The target is a hemerythrin domain-containing protein from an unclassified Sphingomonas.

Target sequence: MSHHSLERLIGDHRRIVALATALADAAVDPHQRPHQLRDAVDGLLEAVIPHLANGDRDIYPRLLACNDDPDARAAHDAIRRFEGAAVDWLGYGAHWHEEAIMRDRAGFAEATAQLIDQLHARMRSENELLYPLALQASAIRLRA

Starting nanobody, numbered sequentially rather than by an antibody scheme: EVQLVESGGGLVQAGGSLRLSCVASGIISSSGQMAWYRQPPGNERDWVATIRRSITAYADSVKGRFTVSRDNAKNTLYLQMNSLEPEDTATYYCWDSANNIWGQGTLVTVSS

Predicted starting complex, target first:
């Protein structure tokens, strides 16, 4: 059983949603300066990367080992779609250094929107499918 | 004033190895993202590898051959480069996201 709890994981999602929403709004606001945008990116990366990596390391392998649950196929398909997301966010963070944002503001806004959409889809699938299965499989606990 | 100084570049034959170091001359965030970039002669600067805490990512062209690591006690970022190819010839730069600073670079030349 991992040391993660559903209560903590959902709390992470709420924090990540708040940070992602703020970044998405800032990315299309022409009054935001590149260093402010970079700070917002860094804040989101600090929240999202460890959360995704912990799930990939501690939770998803246990779900992939569960083959006799009616939802196992759906869970496996969802996990395959999410594969590499923490690495994608880390690459986004390297690519969009302050000078890159300054040079291509529109590209930054587009890349940001695409990754945030993917993140929302992942978190929704986690809330609705993967975390309930993880709780049933004793891969996570209800409360810390 | 925080500065980054790269070292470890040089001339190496194809198939060889080099280890690059990037030493920070001040306090840098232990939780910030750091990265290696490279600029081949006559080309733009390309991303190579990045690390945040213990999580790493690599450009496809270097996966399996290069390893990025970080020693926070020494304020040093490393790039272990194995199985070097002539296409790896470039000036390699270190970047620290928290301070938005770049090093001056270290030249790697891989001969055939």
């Amino acid at each position: 059983m991992s040391h993660h709890s559903l209560e903590r994981l959902i709390g992470d999602h709420r924090r990540i949603v708040a940070l992602a929403t703020a970044l998405a709004d800032a990315a299309v606001d022409p009054h935001q300066r590149p260093h402010q945008l970079r700070d917002a990116v860094d804040g989101l990366l600090e929240a999202v990367i460890p959360h995704l990596a912990n799930g990939d390391r501690d939770i998803y392998p246990r779900l992939l080992a569960c083959n006799d649950d009616p939802d196992a196929r759906a869970a496996h398909d969802a996990i395959r779609r999410f594969e590499g997301a923490a690495v994608d966010w880390l690459g986004y963070g390297a690519h969009w250094h302050e000078e890159a944002i300054m040079r291509d503001r529109a590209g930054f806004a587009e890349a940001t929107a695409q990754l945030i959409d993917q993140l929302h889809a992942r978190m929704r699938s986690e809330n609705e499918l993967l975390y309930p299965l993880a709780l049933q499989a004793s891969a996570i606990r209800l409360r810390a | 004033e925080v500065q980054l100084v790269e070292s470890g570049g040089g001339l190496v034959q194809a198939g060889g190895s080099l280890r690059l170091s990037c030493v920070a001359s001040g306090i840098i965030s232990s939780s910030g993202q750091m990265a290696w970039y490279r600029q081949p002669p006559g080309n733009e600067r390309d991303w190579v590898a990045t690390i945040r805490r213990s999580i790493t990512a690599y450009a496809d062209s270097v996966k399996g051959r290069f390893t990025v690591s970080r020693d926070n006690a020494k304020n040093t970022l490393y790039l272990q480069m194995n199985s070097l190819e002539p296409e790896d010839t470039a000036t390699y730069y270190c970047w620290d996201s928290a301070n938005n600073i770049w090093g001056q670079g270290t030249l790697v030349t891989v001969s055939s």

Nothing here rests on binding measurements; every structure and effect is a prediction.

## Trial 1: Asn100

Changing asparagine 100 to glycine in the starting nanobody, the first template, was expected to make binding far weaker. Asn100, in CDR3, had formed a hydrogen bond with the target's Glu98. Glycine has no side chain to supply that bond and also loosens the backbone. Either effect may explain why the variant could not be placed reliably on the target.

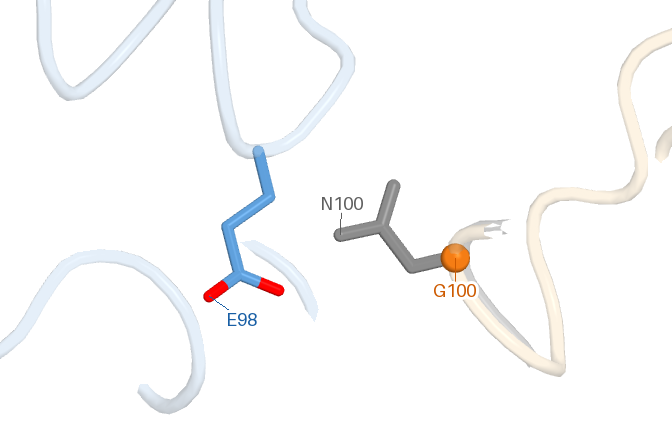
Asparagine 100 (gray) to glycine (orange), laid onto the template's pose, with the target's Glu98 in blue. In every panel, a dashed line is a polar contact in that particular model; only those that persist from model to model count as bonds in the text.

## Trial 2: Ser97

When the substitution of serine 97 to glutamine was introduced, predicted binding was greatly weakened. Ser97, also in CDR3, had only grazed the target's Arg38 and Asp42. The variant's binding position was uncertain, perhaps because the longer side chain lacked room.

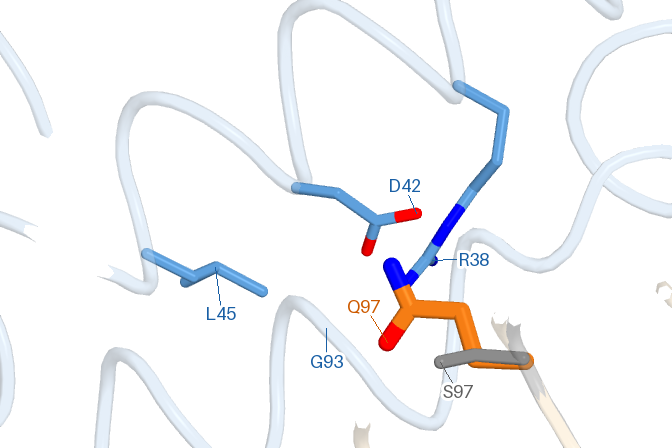
Serine 97 to glutamine, laid onto the template's pose, near target Arg38, Asp42, Leu45 and Gly93.

## Trial 3: Ser97

All told, the serine 97 to aspartate variant bound far more weakly in the model, with no dependable pose. Aspartate might have paired with the target's Arg38, but it risked repelling Asp42. Since neutral glutamine had also fared badly, the simplest inference was that this site preferred a small side chain.

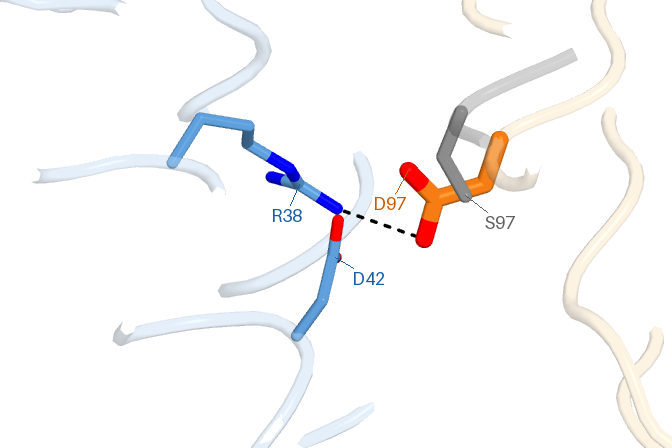
Serine 97 to aspartate beside target Arg38 and Asp42.

## Trial 4: Arg53

The arginine 53 to phenylalanine variant was predicted to bind better. Arg53, in CDR2, had made only glancing contact with the target's Glu46, whereas the new ring rested against Pro50. Aromatic faces pair well with proline rings, which may account for the gain. Elsewhere, the nanobody's Arg52 acquired a salt bridge to target Asp42, while its Trp95 lost contact with target Ala94. This variant became the template.

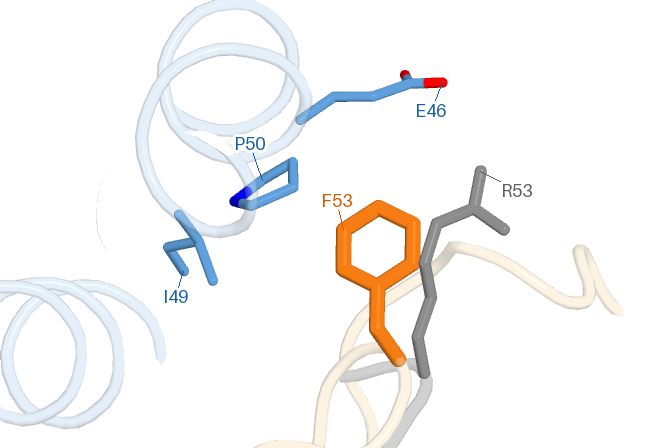
Arginine 53 to phenylalanine with target Glu46, Ile49 and Pro50.

## Trial 5: Thr50

For the threonine 50 to tryptophan variant, binding was expected to be far weaker than the template's. Thr50, in CDR2, had fitted against the target's Leu90 and Ala94. No reliable complex emerged with tryptophan, suggesting that its double ring was too bulky for a spot where the surfaces already met.

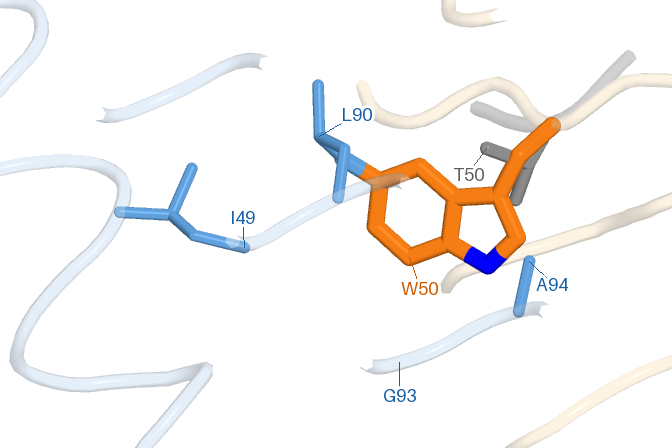
Threonine 50 to tryptophan among target Ile49, Leu90, Gly93 and Ala94.

## Trial 6: Asn100

With the substitution of asparagine 100 to leucine, modelled binding fell sharply. Asn100 had both lain against the target's Glu98 and hydrogen-bonded to it, and the variant had no well-defined pose. Leucine is similar in size but cannot donate a side-chain hydrogen bond. Together with the glycine result, this pointed to the importance of the amide.

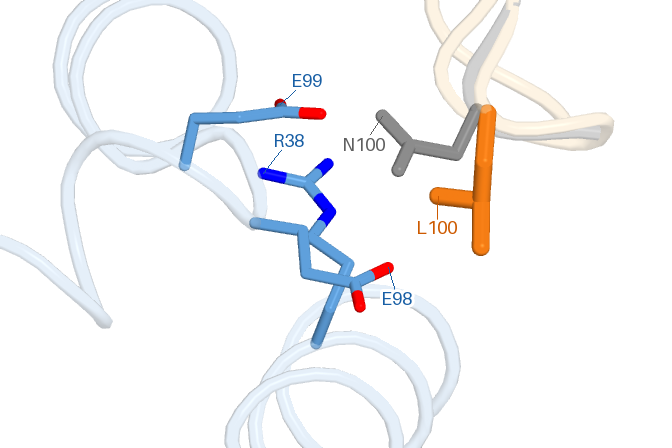
Asparagine 100 to leucine, laid onto the template's pose, near target Arg38, Glu98 and Glu99.

## Trial 7: Arg52

Overall, the arginine 52 to proline variant was computed to bind much more weakly. Arg52, in CDR2, had formed a salt bridge with the target's Asp42, hydrogen-bonded to that residue's backbone and leaned on Leu45, although it sat near the like charge of Arg38. Proline lacks that reach and charge, and its ring may have distorted the loop. The variant's placement was unresolved.

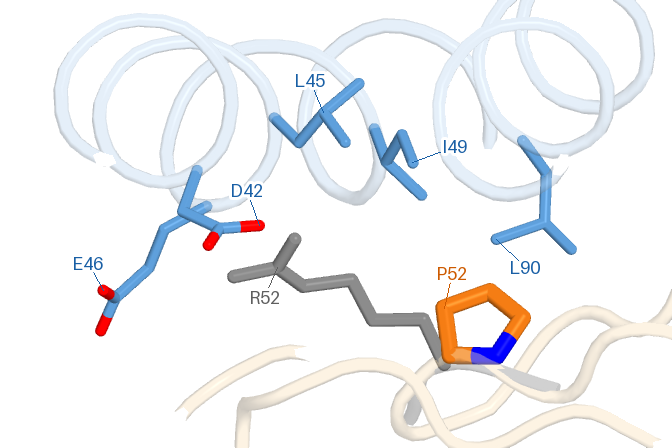
Arginine 52 to proline, laid onto the template's pose, with target Asp42, Leu45, Glu46, Ile49 and Leu90.

## Trial 8: Arg52

The arginine 52 to isoleucine variant was predicted to bind about as well as the template. Isoleucine gave up the bonds to target Asp42, but removed the like charge near Arg38 and nestled against Leu45, Glu46, Ile49 and Leu90. The nanobody's Gln33 also gained a hydrogen bond to Arg38, and its Ser97 one to Asp42. Gains and losses apparently balanced, so the salt bridge seemed replaceable. The template kept Arg52.

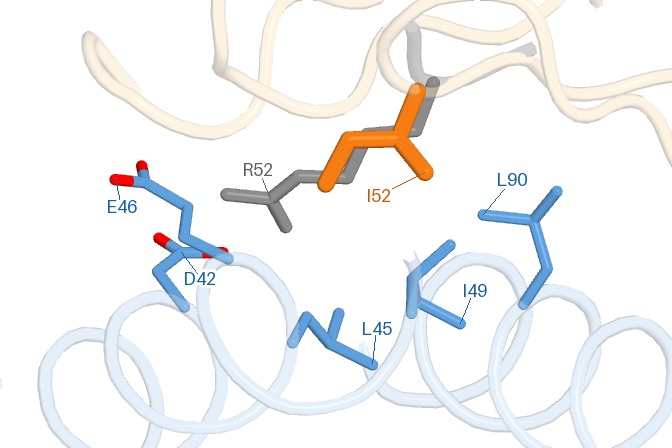
Arginine 52 to isoleucine with target Asp42, Leu45, Glu46, Ile49 and Leu90.

## Trial 9: Ala57

For the alanine 57 to valine variant, the expectation was much weaker binding. The methyl group of Ala57, in CDR2, had touched the target's Leu90. Valine is also nonpolar, yet it yielded no trustworthy pose. The fit may have been too close to admit a branched side chain.

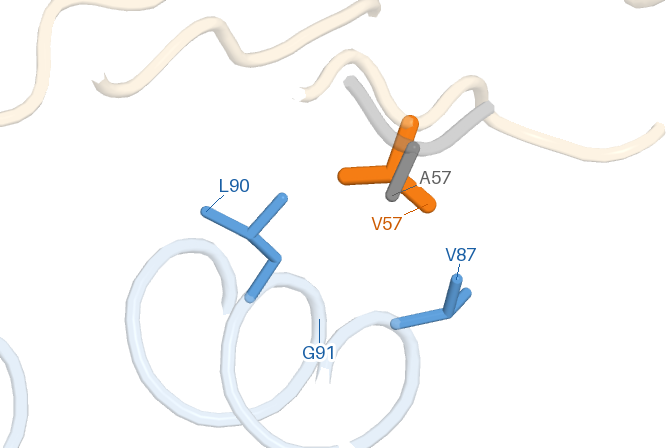
Alanine 57 to valine beside target Val87, Leu90 and Gly91.

## Trial 10: Arg52 and Ala57

When arginine 52 to leucine and alanine 57 to proline were introduced together, predicted binding was severely weakened, and no clear pose remained. Leucine could not retain the bonds from Arg52 to target Asp42, while proline constrained the backbone where Ala57 had met target Leu90. Isoleucine's acceptance at 52 cast some suspicion on the proline, but neither substitution was tested alone.

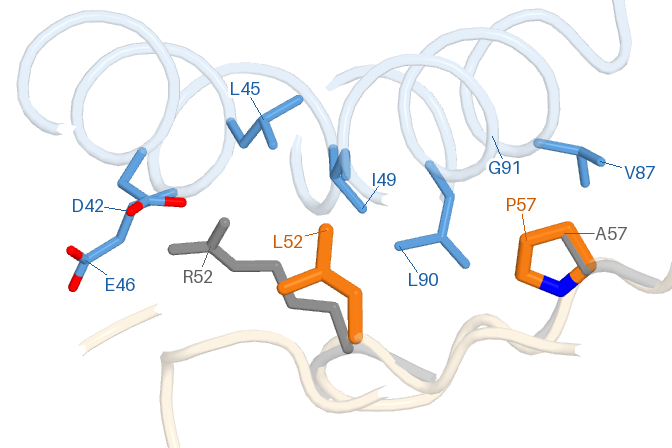
Arginine 52 to leucine and alanine 57 to proline, laid onto the template's pose, near target Asp42, Leu45, Ile49 and Leu90.

## Trial 11: Trp95

On the whole, the tryptophan 95 to glutamine variant bound far more weakly in the prediction. Trp95, in CDR3, had lain against the target's Arg38 and His97, both of which have flat groups that suit an aromatic partner. Glutamine offers much less surface, a plausible reason why the variant could not be positioned with confidence.

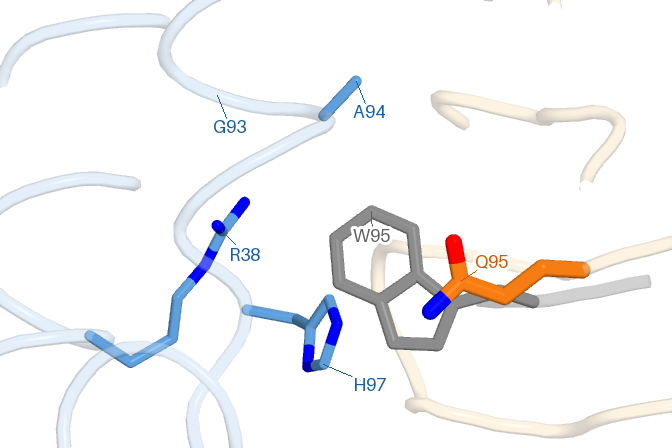
Tryptophan 95 to glutamine near target Arg38, Gly93, Ala94 and His97.

## Trial 12: Ser31 and Ile55

The variant combining serine 31 to threonine with isoleucine 55 to valine was predicted to bind better. In CDR1, Ser31 had only brushed the target's Glu46, whereas Thr31 hydrogen-bonded to it. In CDR2, Val55 kept isoleucine's contacts with target Ile49 and Leu90, and exchanged Ala53 for Ala86 and Val87. Both substitutions preserved the side chain's chemistry while apparently refining its fit, though their contributions could not be separated. Both entered the template.

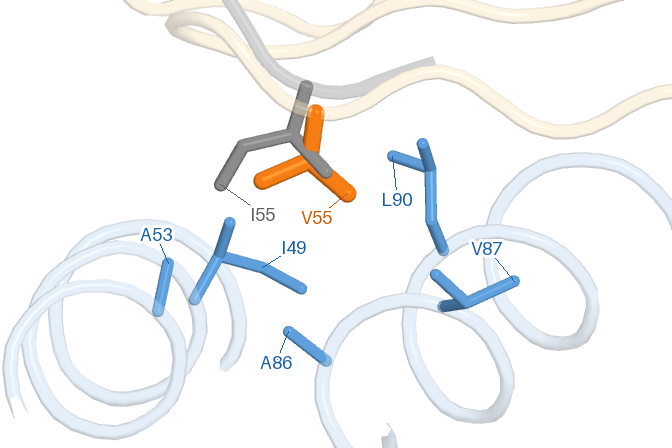
Isoleucine 55 to valine among target Ile49, Ala53, Ala86, Val87 and Leu90.

## Trial 13: Phe53

For the phenylalanine 53 to isoleucine variant, binding was expected to fall far below the template's. Phe53 had by then covered the target's Glu46, Ile49 and Pro50. Ile53 made no persistent contact, and the nanobody adopted a different pose. Hydrophobicity alone was seemingly insufficient; the ring's flat shape and reach probably mattered.

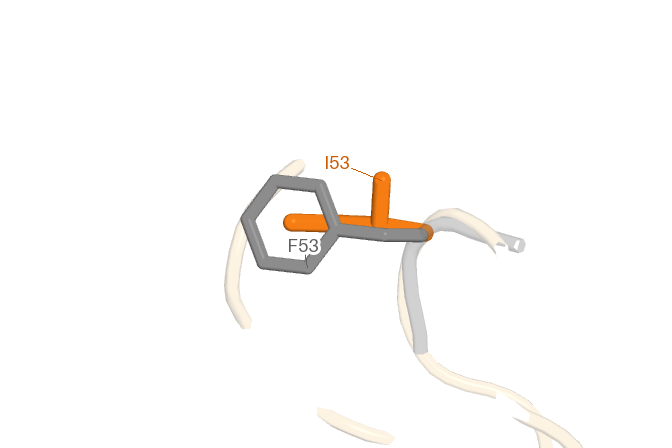
Phenylalanine 53 to isoleucine, with the old binder laid onto the new pose and no target residue close enough to draw.

## Trial 14: Thr50

When threonine 50 to tyrosine was introduced, computed binding was greatly weakened. Threonine's snug contact with target Leu90 and Ala94 gave way to an uncertain pose. This echoed the tryptophan result and strengthened the inference that an aromatic ring did not fit here.

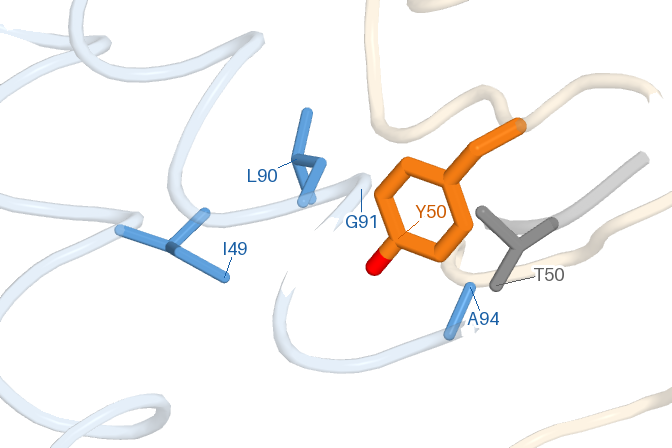
Threonine 50 to tyrosine among target Ile49, Leu90, Gly91 and Ala94.

## Trial 15: Phe53 and Asn100

Taken together, phenylalanine 53 to tyrosine and asparagine 100 to serine gave a variant predicted to bind more weakly. Tyr53 stayed against the target's Pro50, reached its Ala53 and hydrogen-bonded to its Asn54, but left Glu46 and Ile49. The shorter Ser100 lost the hydrogen bond to target Glu98 and scarcely reached it. The nanobody's Arg52 also gained contact with Ile49 but lost its bond to the Asp42 backbone. The decline matched earlier losses of Asn100, although tyrosine may have contributed.

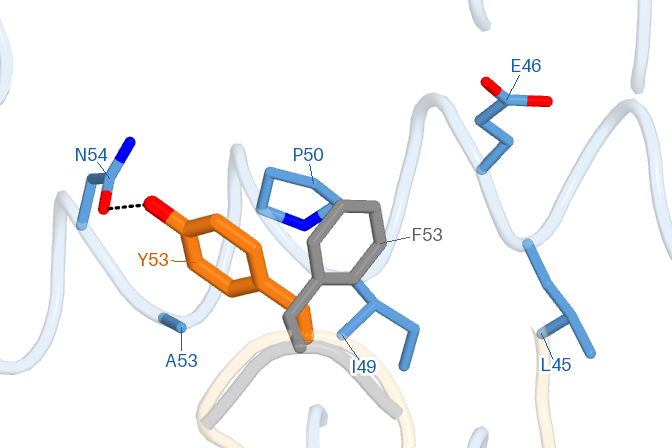
Phenylalanine 53 to tyrosine near target Glu46, Ile49, Pro50, Ala53 and Asn54.

## Trial 16: Gln33 and Arg52

The variant pairing glutamine 33 to tryptophan with arginine 52 to phenylalanine bound far worse in the model. Gln33, in CDR1, had hydrogen-bonded to the backbone of target Leu90 and lain against Leu90 and Gly93, while Arg52 had bonded to target Asp42. With both replaced by rigid rings, no credible pose was found. Crowding or lost polar contacts could be responsible, and neither substitution could be singled out.

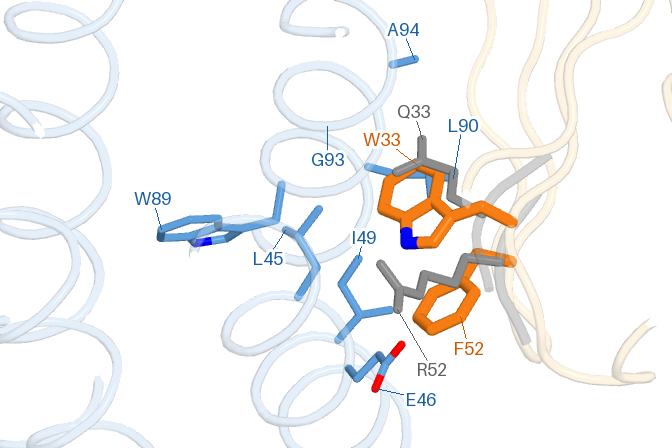
Glutamine 33 to tryptophan and arginine 52 to phenylalanine near target Leu45, Ile49, Trp89, Leu90 and Gly93.

## Trial 17: Arg52

For the arginine 52 to lysine variant, binding was expected to be stronger than the template's. Lys52 gave up the bonds to target Asp42 and formed a salt bridge with Glu46 instead, no longer crowding the like charge of Arg38. Its hydrocarbon stem lay along Leu45, Glu46, Ile49 and Leu90, and the nanobody's Gln33 gained a hydrogen bond to Arg38. Lysine thus appeared to combine the packing seen with isoleucine and a better-placed charge. The substitution was retained.

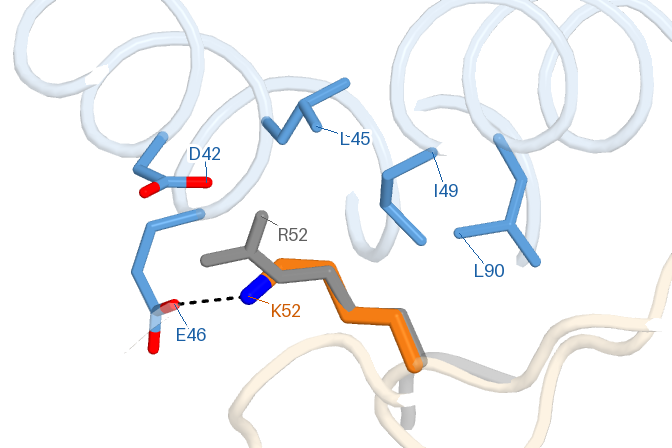
Arginine 52 to lysine with target Asp42, Leu45, Glu46, Ile49 and Leu90.

## What the predictions favored

The best design carried Thr31, Lys52, Phe53 and Val55. It had a confidently modelled interface and was predicted to bind far better than the starting nanobody.

Final sequence: EVQLVESGGGLVQAGGSLRLSCVASGIISSTGQMAWYRQPPGNERDWVATIKFSVTAYADSVKGRFTVSRDNAKNTLYLQMNSLEPEDTATYYCWDSANNIWGQGTLVTVSS

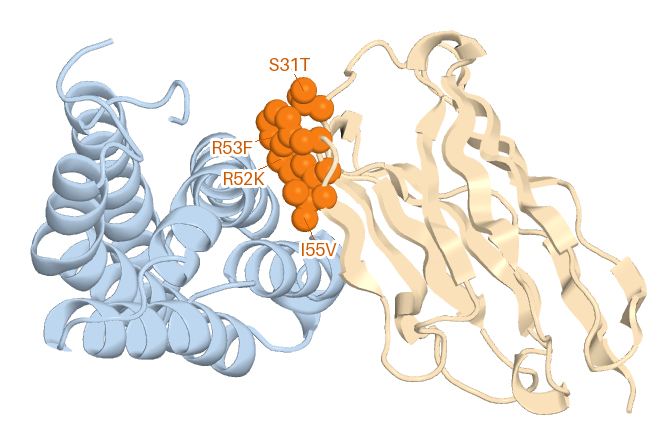
The final complex, with the target pale blue, the nanobody pale orange and the substituted side chains as orange spheres.

On this largely helical surface, the predictions favored compact side chains around the target's Leu90: threonine at nanobody position 50, valine at 55 and alanine at 57. Beside them, the preferred residues were phenylalanine at 53, over target Ile49 and Pro50, and lysine at 52, whose stem covered nonpolar surface while its charge met Glu46.

Polar contacts in the favored design ran from the nanobody's Thr31 to target Glu46, Gln33 to Arg38 and the Leu90 backbone, Ser97 to Arg38 and Asp42, and Asn100 to Glu98. The target's His97 was met by the aromatic Trp95 and by framework residues Tyr37 and Trp102. Tyr37 also hydrogen-bonded to the backbone of target Ala94, and Trp47 covered Gly91 and Ala94, although these framework positions were never varied.

The predictions argued against aromatic bulk at 50, larger side chains at 57 or 97, proline at 52, and giving up the rings at 53 and 95 or the amide at 100.